Redesigning a minibinder for adenosylcobinamide kinase

The surface that this binder covers on Peribacillus deserti adenosylcobinamide kinase has two parts. One is a pair of strands, joined by a short loop, that displays aromatic and aliphatic side chains. Beside it, another loop leads into a helix rich in lysine and arginine. The binder has 63 residues and three helices.

Target sequence: MDLQLIIGGAYSGKRKYVRDRYLNYHLISAYNHDSIDEALSINKPVVVLEGFEQWIQEELSRKGSKEIRDLFAGYLHELLKMEREENIQVYLLMLEIGRGIVPVEERDRKWRDITGWVQQDAQNLCESVYYSWHGLVKKMK

Starting binder: GLEDMPPEFREYLKELGRNMSLEEIREFVEKRYEENADDPEFTEEGKKEFLETLIEAWEEFQQ

The two are predicted to dock like this:
């Protein structure tokens, strides 16, 4: 059983994909001010995490870029362990960022770079990766 | 736009529209947005982008 990763832009229908397939799931959302740590103690069959870019942003003032990347790589491995040991299906919903002009502000550039690295780490760890766009979802890996 | 998405997804969009007329593309977009009318992720601005990008993909496979 592997982590499921869904990547897409804002308003791409990432949540809809899970909502259409499961009557019940537990959402851990940075946008609701949830901590990512809460996901590691959930005893529900399906757990959905969203807002990784916001959780990353919250670390920018406290840690260097490598430290933040390593922190989130650690979370991804703990989620995989939980999924395998607890028979829990985990969905990672990640906002696609940064196909444009490099940000002028160093803080925004750091944020974009780390978010990209974390997403790349997630793609490498997950055997199933989906791209979502206006509710159209295609398995990419 | 098409250039902003993964290559495999671009090909998926071209294949999706390969056997559709322009009118069928418009109907597809309308129906999809109607089916999700109560979802805040499906906005009028998004519907316009969806249609414009699908038409772009359809035009590219004509070549």
């Amino acid at each position: 059983m592997d982590l499921q990763l869904i990547i897409g832009g804002a308003y791409s229908g990432k949540r809809k994909y899970v909502r259409d397939r499961y009557l019940n799931y537990h959402l851990i959302s940075a946008y609701n001010h949830d901590s990512i740590d809460e996901a590691l103690s959930i005893n529900k069959p399906v757990v959905v995490l969203e807002g990784f870019e916001q959780w990353i942003q919250e670390e920018l003032s406290r840690k260097g870029s490598k430290e933040i990347r390593d922190l989130f790589a650690g979370y991804l491995h703990e989620l995989l362990k939980m999924e395998r040991e607890e028979n829990i299906q985990v969905y990672l919903l990640m906002l696609e960022i940064g196909r444009g002009i490099v940000p002028v502000e160093e803080r925004d550039r750091k944020w974009r770079d780390i978010t990209g690295w974390v997403q790349q780490d997630a793609q490498n760890l997950c055997e199933s990766v989906y791209y979502s766009w206006h509710g159209l979802v295609k398995k990419m890996k | 736009g098409l250039e902003d998405m993964p290559p495999e997804f671009r090909e998926y969009l071209k294949e999706l529209g390969r056997n559709m007329s322009l009118e069928e593309i418009r109907e597809f977009v309308e129906k999809r947005y109607e089916e999700n009318a109560d979802d805040p992720e499906f906005t009028e601005e998004g519907k316009k982008e969806f249609l414009e990008t699908l038409i772009e993909a359809w035009e590219e496979f004509q070549q």

All structures and effects here are computed rather than measured, and come from comparing predicted interfaces. Each mutant of the binder is made from, and judged against, the best design so far, called the incumbent.

1. Glu8Asp/Pro40Gly comes out behind the starting design in the prediction. The shorter acid at position 8, in helix 1, still rests on target Met140, and loop position 40 still grazes target Tyr11. The contacts do not explain the loss, although exchanging proline for glycine may loosen the loop.

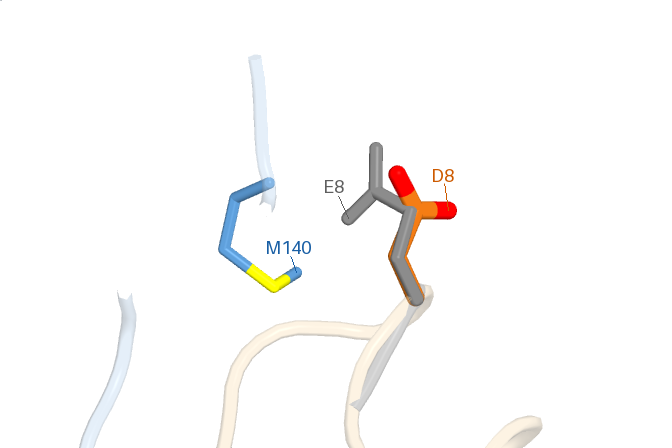
Glu8Asp beside target Met140, with the old side chain in gray, the new one in orange and the target in blue. Dashes in these pictures mark polar contacts in a single prediction; the description keeps to bonds found in a majority of the models.

2. For Phe9Gln/Phe42His/Glu49Asn, the predicted effect is strongly negative. In the incumbent, Phe9 of helix 1 lies against target Tyr131, Trp133, Leu136 and Lys138, loop residue Phe42 covers target Lys16, His134 and Gly135, and Glu49 of helix 3 hydrogen-bonds to that histidine. The mutant cannot be placed reliably on the target. Making both phenylalanines polar is a likely cause, but no mutation is tested alone.

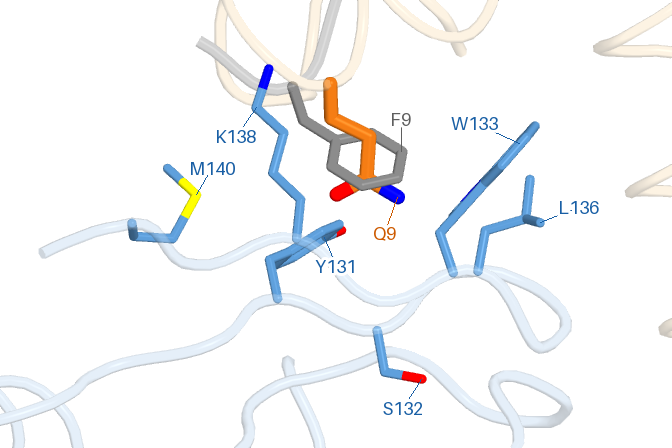
Phe9Gln among target Tyr131, Trp133, Leu136 and Lys138.

3. Phe50Met comes out ahead in the prediction and becomes the incumbent. From helix 3, either side chain meets target Trp133, His134 and Leu136. Since the partners are unchanged, the gain may lie in fit: a flexible methionine can follow the turn between the strands more closely than a rigid ring.

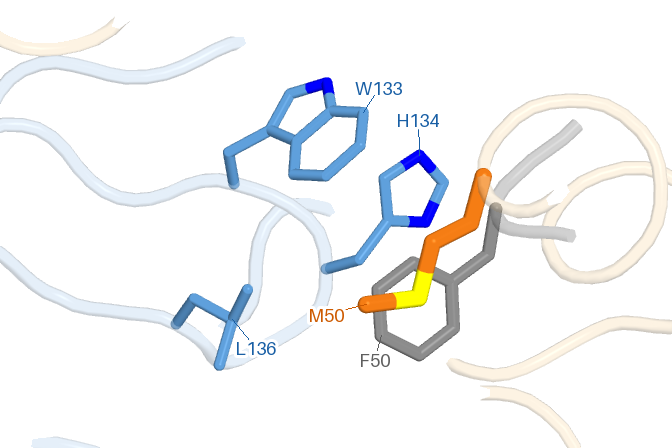
Phe50Met against target Trp133, His134 and Leu136.

4. Glu8Arg/Leu16Lys/Glu41Ser is about level in the prediction and is not retained. Arg8 keeps the contact with target Met140 despite its reversed charge, while binder position 16, in helix 1, loses a marginal contact with target Leu136. In the loop, Ser41 gives up the glutamate's hydrogen bond to the backbone of target Gly13, and elsewhere binder Met5 leaves target Tyr131. These losses appear either cheap or offset.

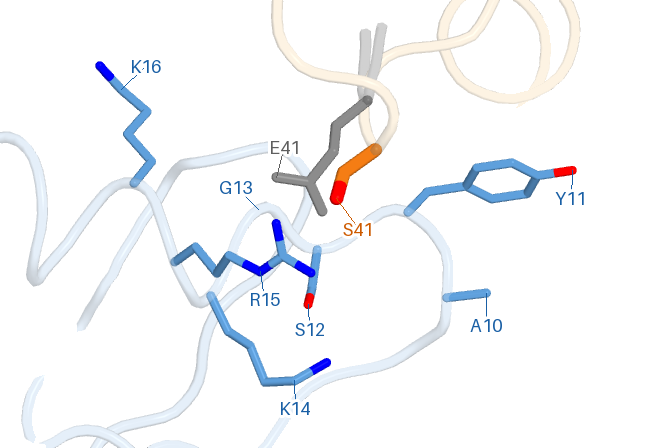
Glu41Ser beside the target segment from Ala10 to Lys16.

5. The predicted effect of Tyr12Asn/Leu16Ile, both in helix 1, is negative. Asn12 still meets target Lys138, but offers its long side chain less surface than a ring does. Neither Ile16 nor Met50 of the binder now holds target Leu136, and binder Met5 leaves target Tyr131. Thinner packing over the strands may outweigh the new hydrogen bonds from binder Glu41 to the backbone of target Lys14 and Arg15.

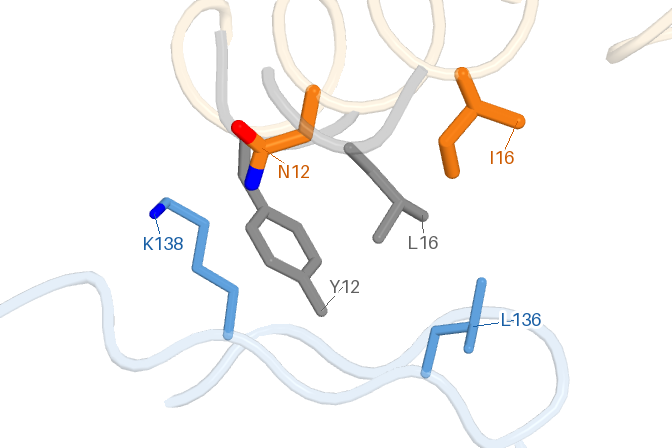
Tyr12Asn/Leu16Ile near target Leu136 and Lys138.

6. Asp4Asn/Glu41Gly has a roughly neutral predicted effect, so the incumbent stays. Position 4, in the binder's opening loop, trades contact with target Arg99 for a faint approach to Glu96 and Tyr131. Gly41 only skims target Tyr11, and neighboring binder residues lose their links to target Lys16 and Arg19. The contacts leave unclear why this costs so little.

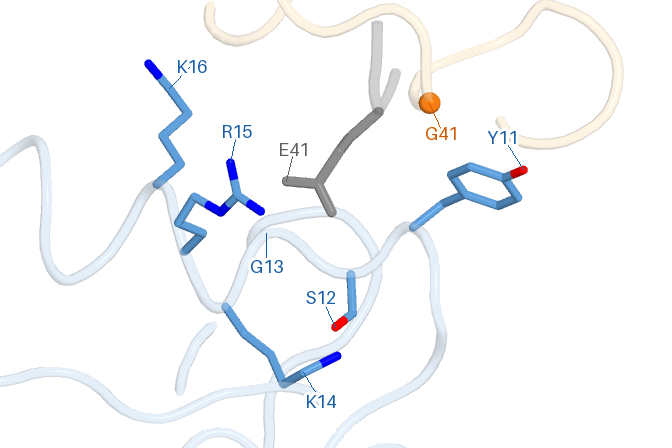
Glu41Gly beside target residues Tyr11 to Lys16.

7. Asp4Asn/Leu13Met/Glu41Ser falls behind in the prediction. Asn4 makes a backbone hydrogen bond to target Arg99, and Met13 in helix 1 stays on target Trp133. Ser41 keeps target Tyr11 but loses Gly13, and binder Met5 leaves target Tyr131. Because the mutations at 4 and 41 have each appeared in a neutral mutant, suspicion falls on Leu13Met, though the combination could also be responsible.

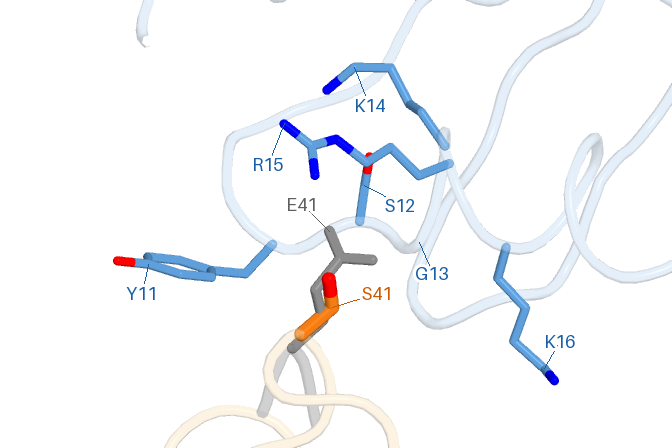
Glu41Ser with target Tyr11, Gly13 and their neighbors.

8. With Glu8Phe/Glu41Asp the predicted effect is positive, and both mutations are carried forward. Where Glu8 reaches only target Met140, Phe8 also spreads over Tyr131, Lys138 and Lys139. Asp41 preserves the contacts with target Tyr11 and Gly13, including the backbone hydrogen bond, and adds a salt bridge to target Arg15. Broader nonpolar burial, a better placed charge or both could account for the gain.

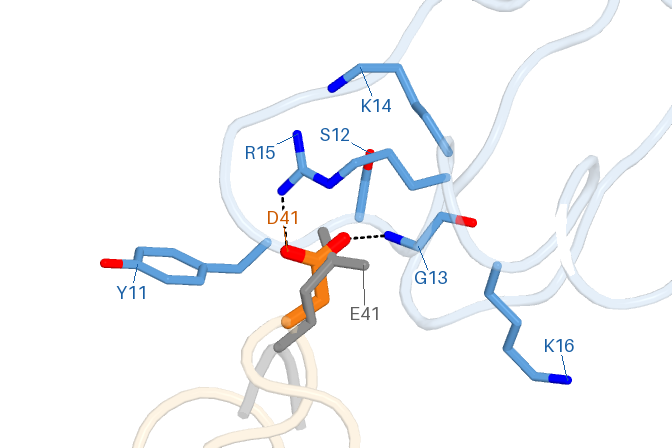
Glu41Asp near target Tyr11, Gly13 and Arg15.

9. Pro6Ala/Met50Phe comes out far behind in the prediction. Pro6, in the opening loop, sits on target Tyr131, whereas Ala6 merely brushes target Arg99. Phe50 has the same partners as the methionine, but binder Met5, Phe8 and Leu54 lose target Tyr131, Lys139 and Trp133, respectively. Undoing mutant 3 probably explains part of the loss, and removing the rigid proline may add to it.

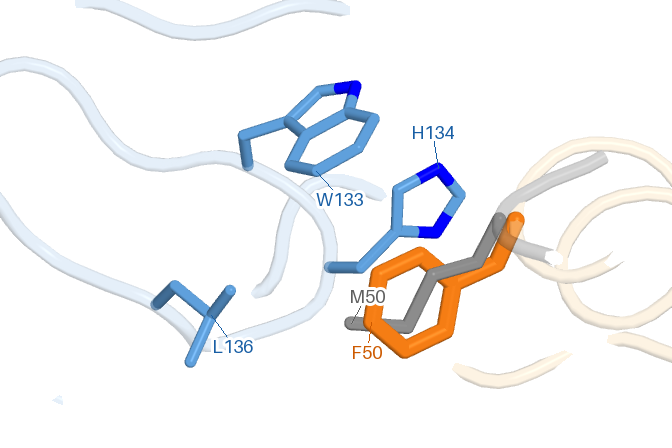
Met50Phe against target Trp133, His134 and Leu136.

10. Asp39Val/Gly46Ile has a large negative effect in the prediction. Valine in the loop cannot replace the salt bridge from Asp39 to target Arg19. Ile46, in helix 3, presses against target Tyr11 and His134, where glycine only grazes the histidine, and binder Asp41 loses its hold on target Gly13 and Arg15. The missing charge or the added bulk may dislodge the loop.

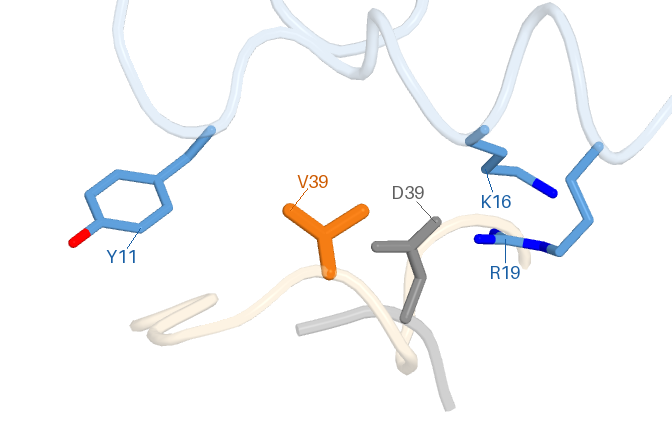
Asp39Val near target Tyr11, Lys16 and Arg19.

11. The prediction puts Phe9Gly/Leu13Tyr/Phe28Tyr far behind. Gly9 has no side chain to cover target Tyr131, Trp133 and Lys138, and binder Phe8 slips off target Lys138 and Lys139. Tyr13 remains on target Trp133, while Tyr28 in helix 2 largely withdraws from target Leu136. Together with mutant 2, this suggests that Phe9 is an anchor, although both mutants carry other changes.

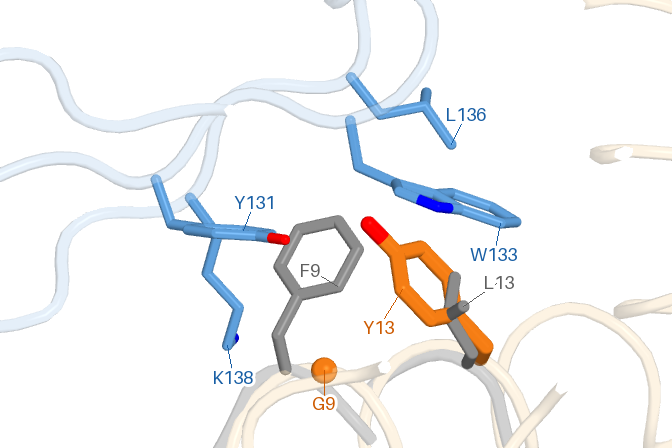
Phe9Gly/Leu13Tyr with target Tyr131, Trp133, Leu136 and Lys138.

12. Leu13Val/Glu49Asp leaves the prediction about even and is not adopted. Val13 still reaches target Trp133, and Asp49 keeps the hydrogen bond to target His134 while also leaning against it. Binder Tyr12 gains contact with target Leu136. Both positions seem to tolerate a shorter side chain of the same chemical kind.

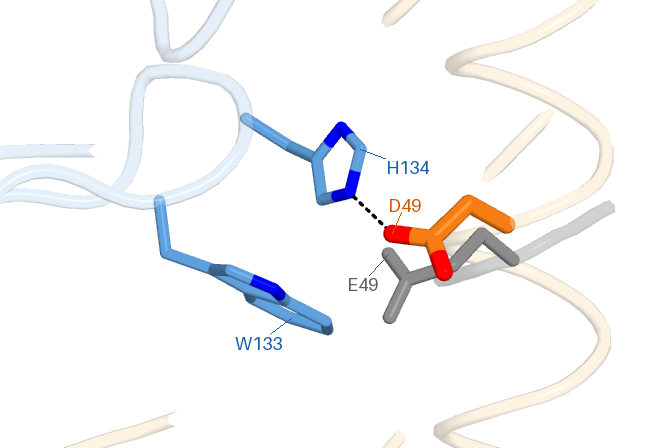
Glu49Asp beside target Trp133 and His134.

13. For Asp41Arg, the predicted effect is negative. The aspartate's hydrogen bond to target Gly13 and salt bridge to target Arg15 give way to a positive charge close to that same arginine. Binder Thr43 also loses target Tyr11. This single mutation ties the loss to position 41, plausibly through repulsion as well as the broken bonds.

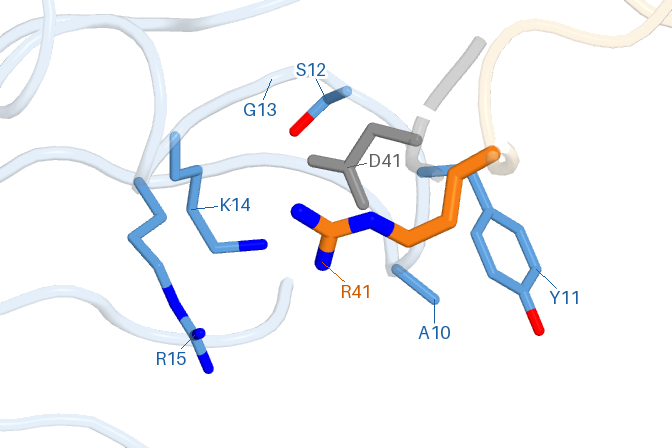
Asp41Arg beside target residues Ala10 to Arg15.

14. Gly17Ile/Phe28Ala/Arg32Ser comes out ahead in the prediction and replaces the incumbent. Position 17, in helix 1, makes no lasting target contact before or after. The smaller helix 2 residues both release target Leu136, and Ser32 lacks the arginine's hydrogen bond to the backbone of target Gly135. Elsewhere, binder Asn36 moves its hydrogen bond from target Lys16 to Arg19, against which binder Asp39 now also rests. Target His134 gains a backbone hydrogen bond with binder Gly46 and loses its bond with Glu49. Trimming helix 2 may let the binder settle differently, but no one mutation can be credited.

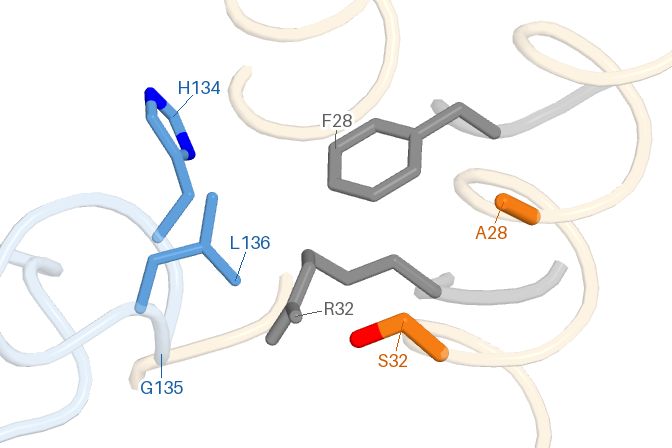
Phe28Ala/Arg32Ser near target His134, Gly135 and Leu136.

15. The predicted effect of Pro6Arg/Asp41Asn is strongly negative. Arg6 abandons target Tyr131 and hydrogen-bonds to the backbone of target Ile97, while the uncharged Asn41 keeps only target Tyr11. The whole binder shifts: its Tyr12 moves onto target Tyr131 and Trp133, and its Met5, Phe8 and Phe9 each lose a partner on the strands. The new contacts apparently do not repay the disturbed packing.

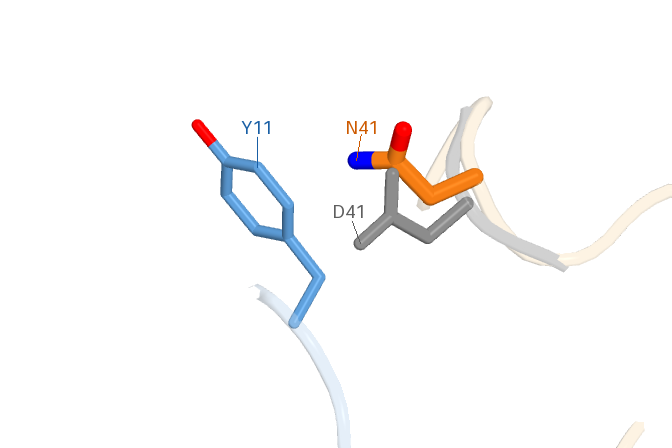
Asp41Asn near target Tyr11, with the old binder laid onto the new pose.

16. Asp41Glu/Met50Phe comes out behind in the prediction. Glu41 retains target Tyr11 and Gly13, and Phe50 retains target Trp133, His134 and Leu136, so the contacts offer no explanation. Both mutations restore starting residues, and the result agrees with mutants 3 and 8 without separating their shares.

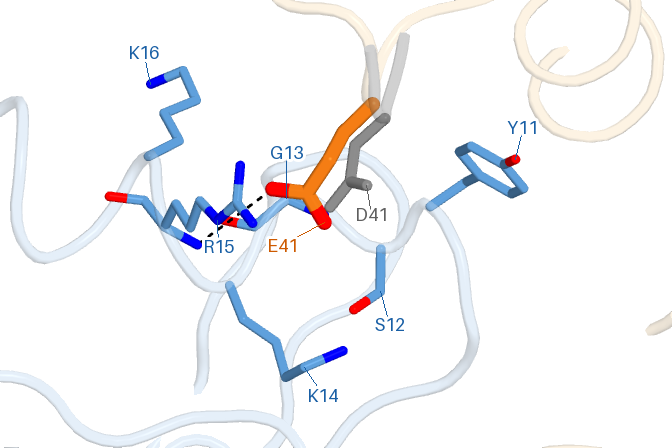
Asp41Glu beside target residues Tyr11 to Lys16.

The best design overall is mutant 14, which comes out far ahead of the start in the prediction. It carries Glu8Phe/Gly17Ile/Phe28Ala/Arg32Ser/Glu41Asp/Phe50Met, and its interface is modelled with confidence.

Final binder: GLEDMPPFFREYLKELIRNMSLEEIREAVEKSYEENADDPDFTEEGKKEMLETLIEAWEEFQQ

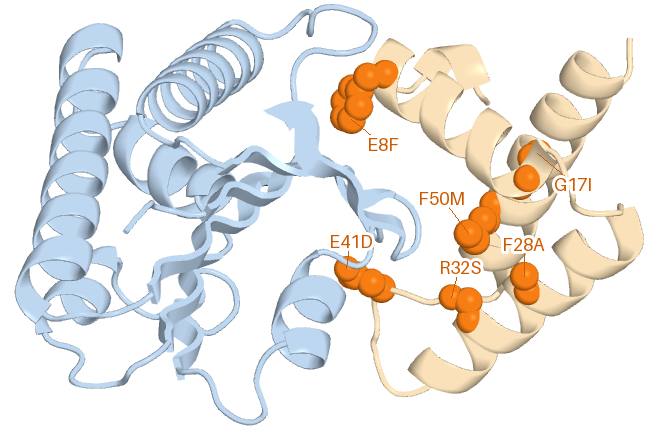
The final complex, with the target in pale blue, the binder in pale orange and the side chains that differ from the start as orange spheres.

On the target's strands, the predictions favor broad nonpolar cover of Tyr131, Trp133, Leu136, Lys138 and Met140. The binder supplies this with proline at 6, aromatic rings at 8, 9 and 12, and leucine or valine at 13. Methionine rather than phenylalanine at 50 is the one gain traced to a single mutation. Around target His134, the favored design keeps Tyr33, Phe42, Gly46 and an acid at 49, and it pairs small side chains at 28 and 32 with Ile17, a combination tested only as a set.

Facing the target's basic helix and the loop before it, the predictions favor aspartates at binder positions 39 and 41, although serine and glycine at 41 are tolerated in some combinations. They disfavor arginine at 41. The largest predicted losses come from combined mutations that remove Pro6 or Phe9, or that remove the charge at 39 while adding bulk at 46, so these are the changes to avoid first.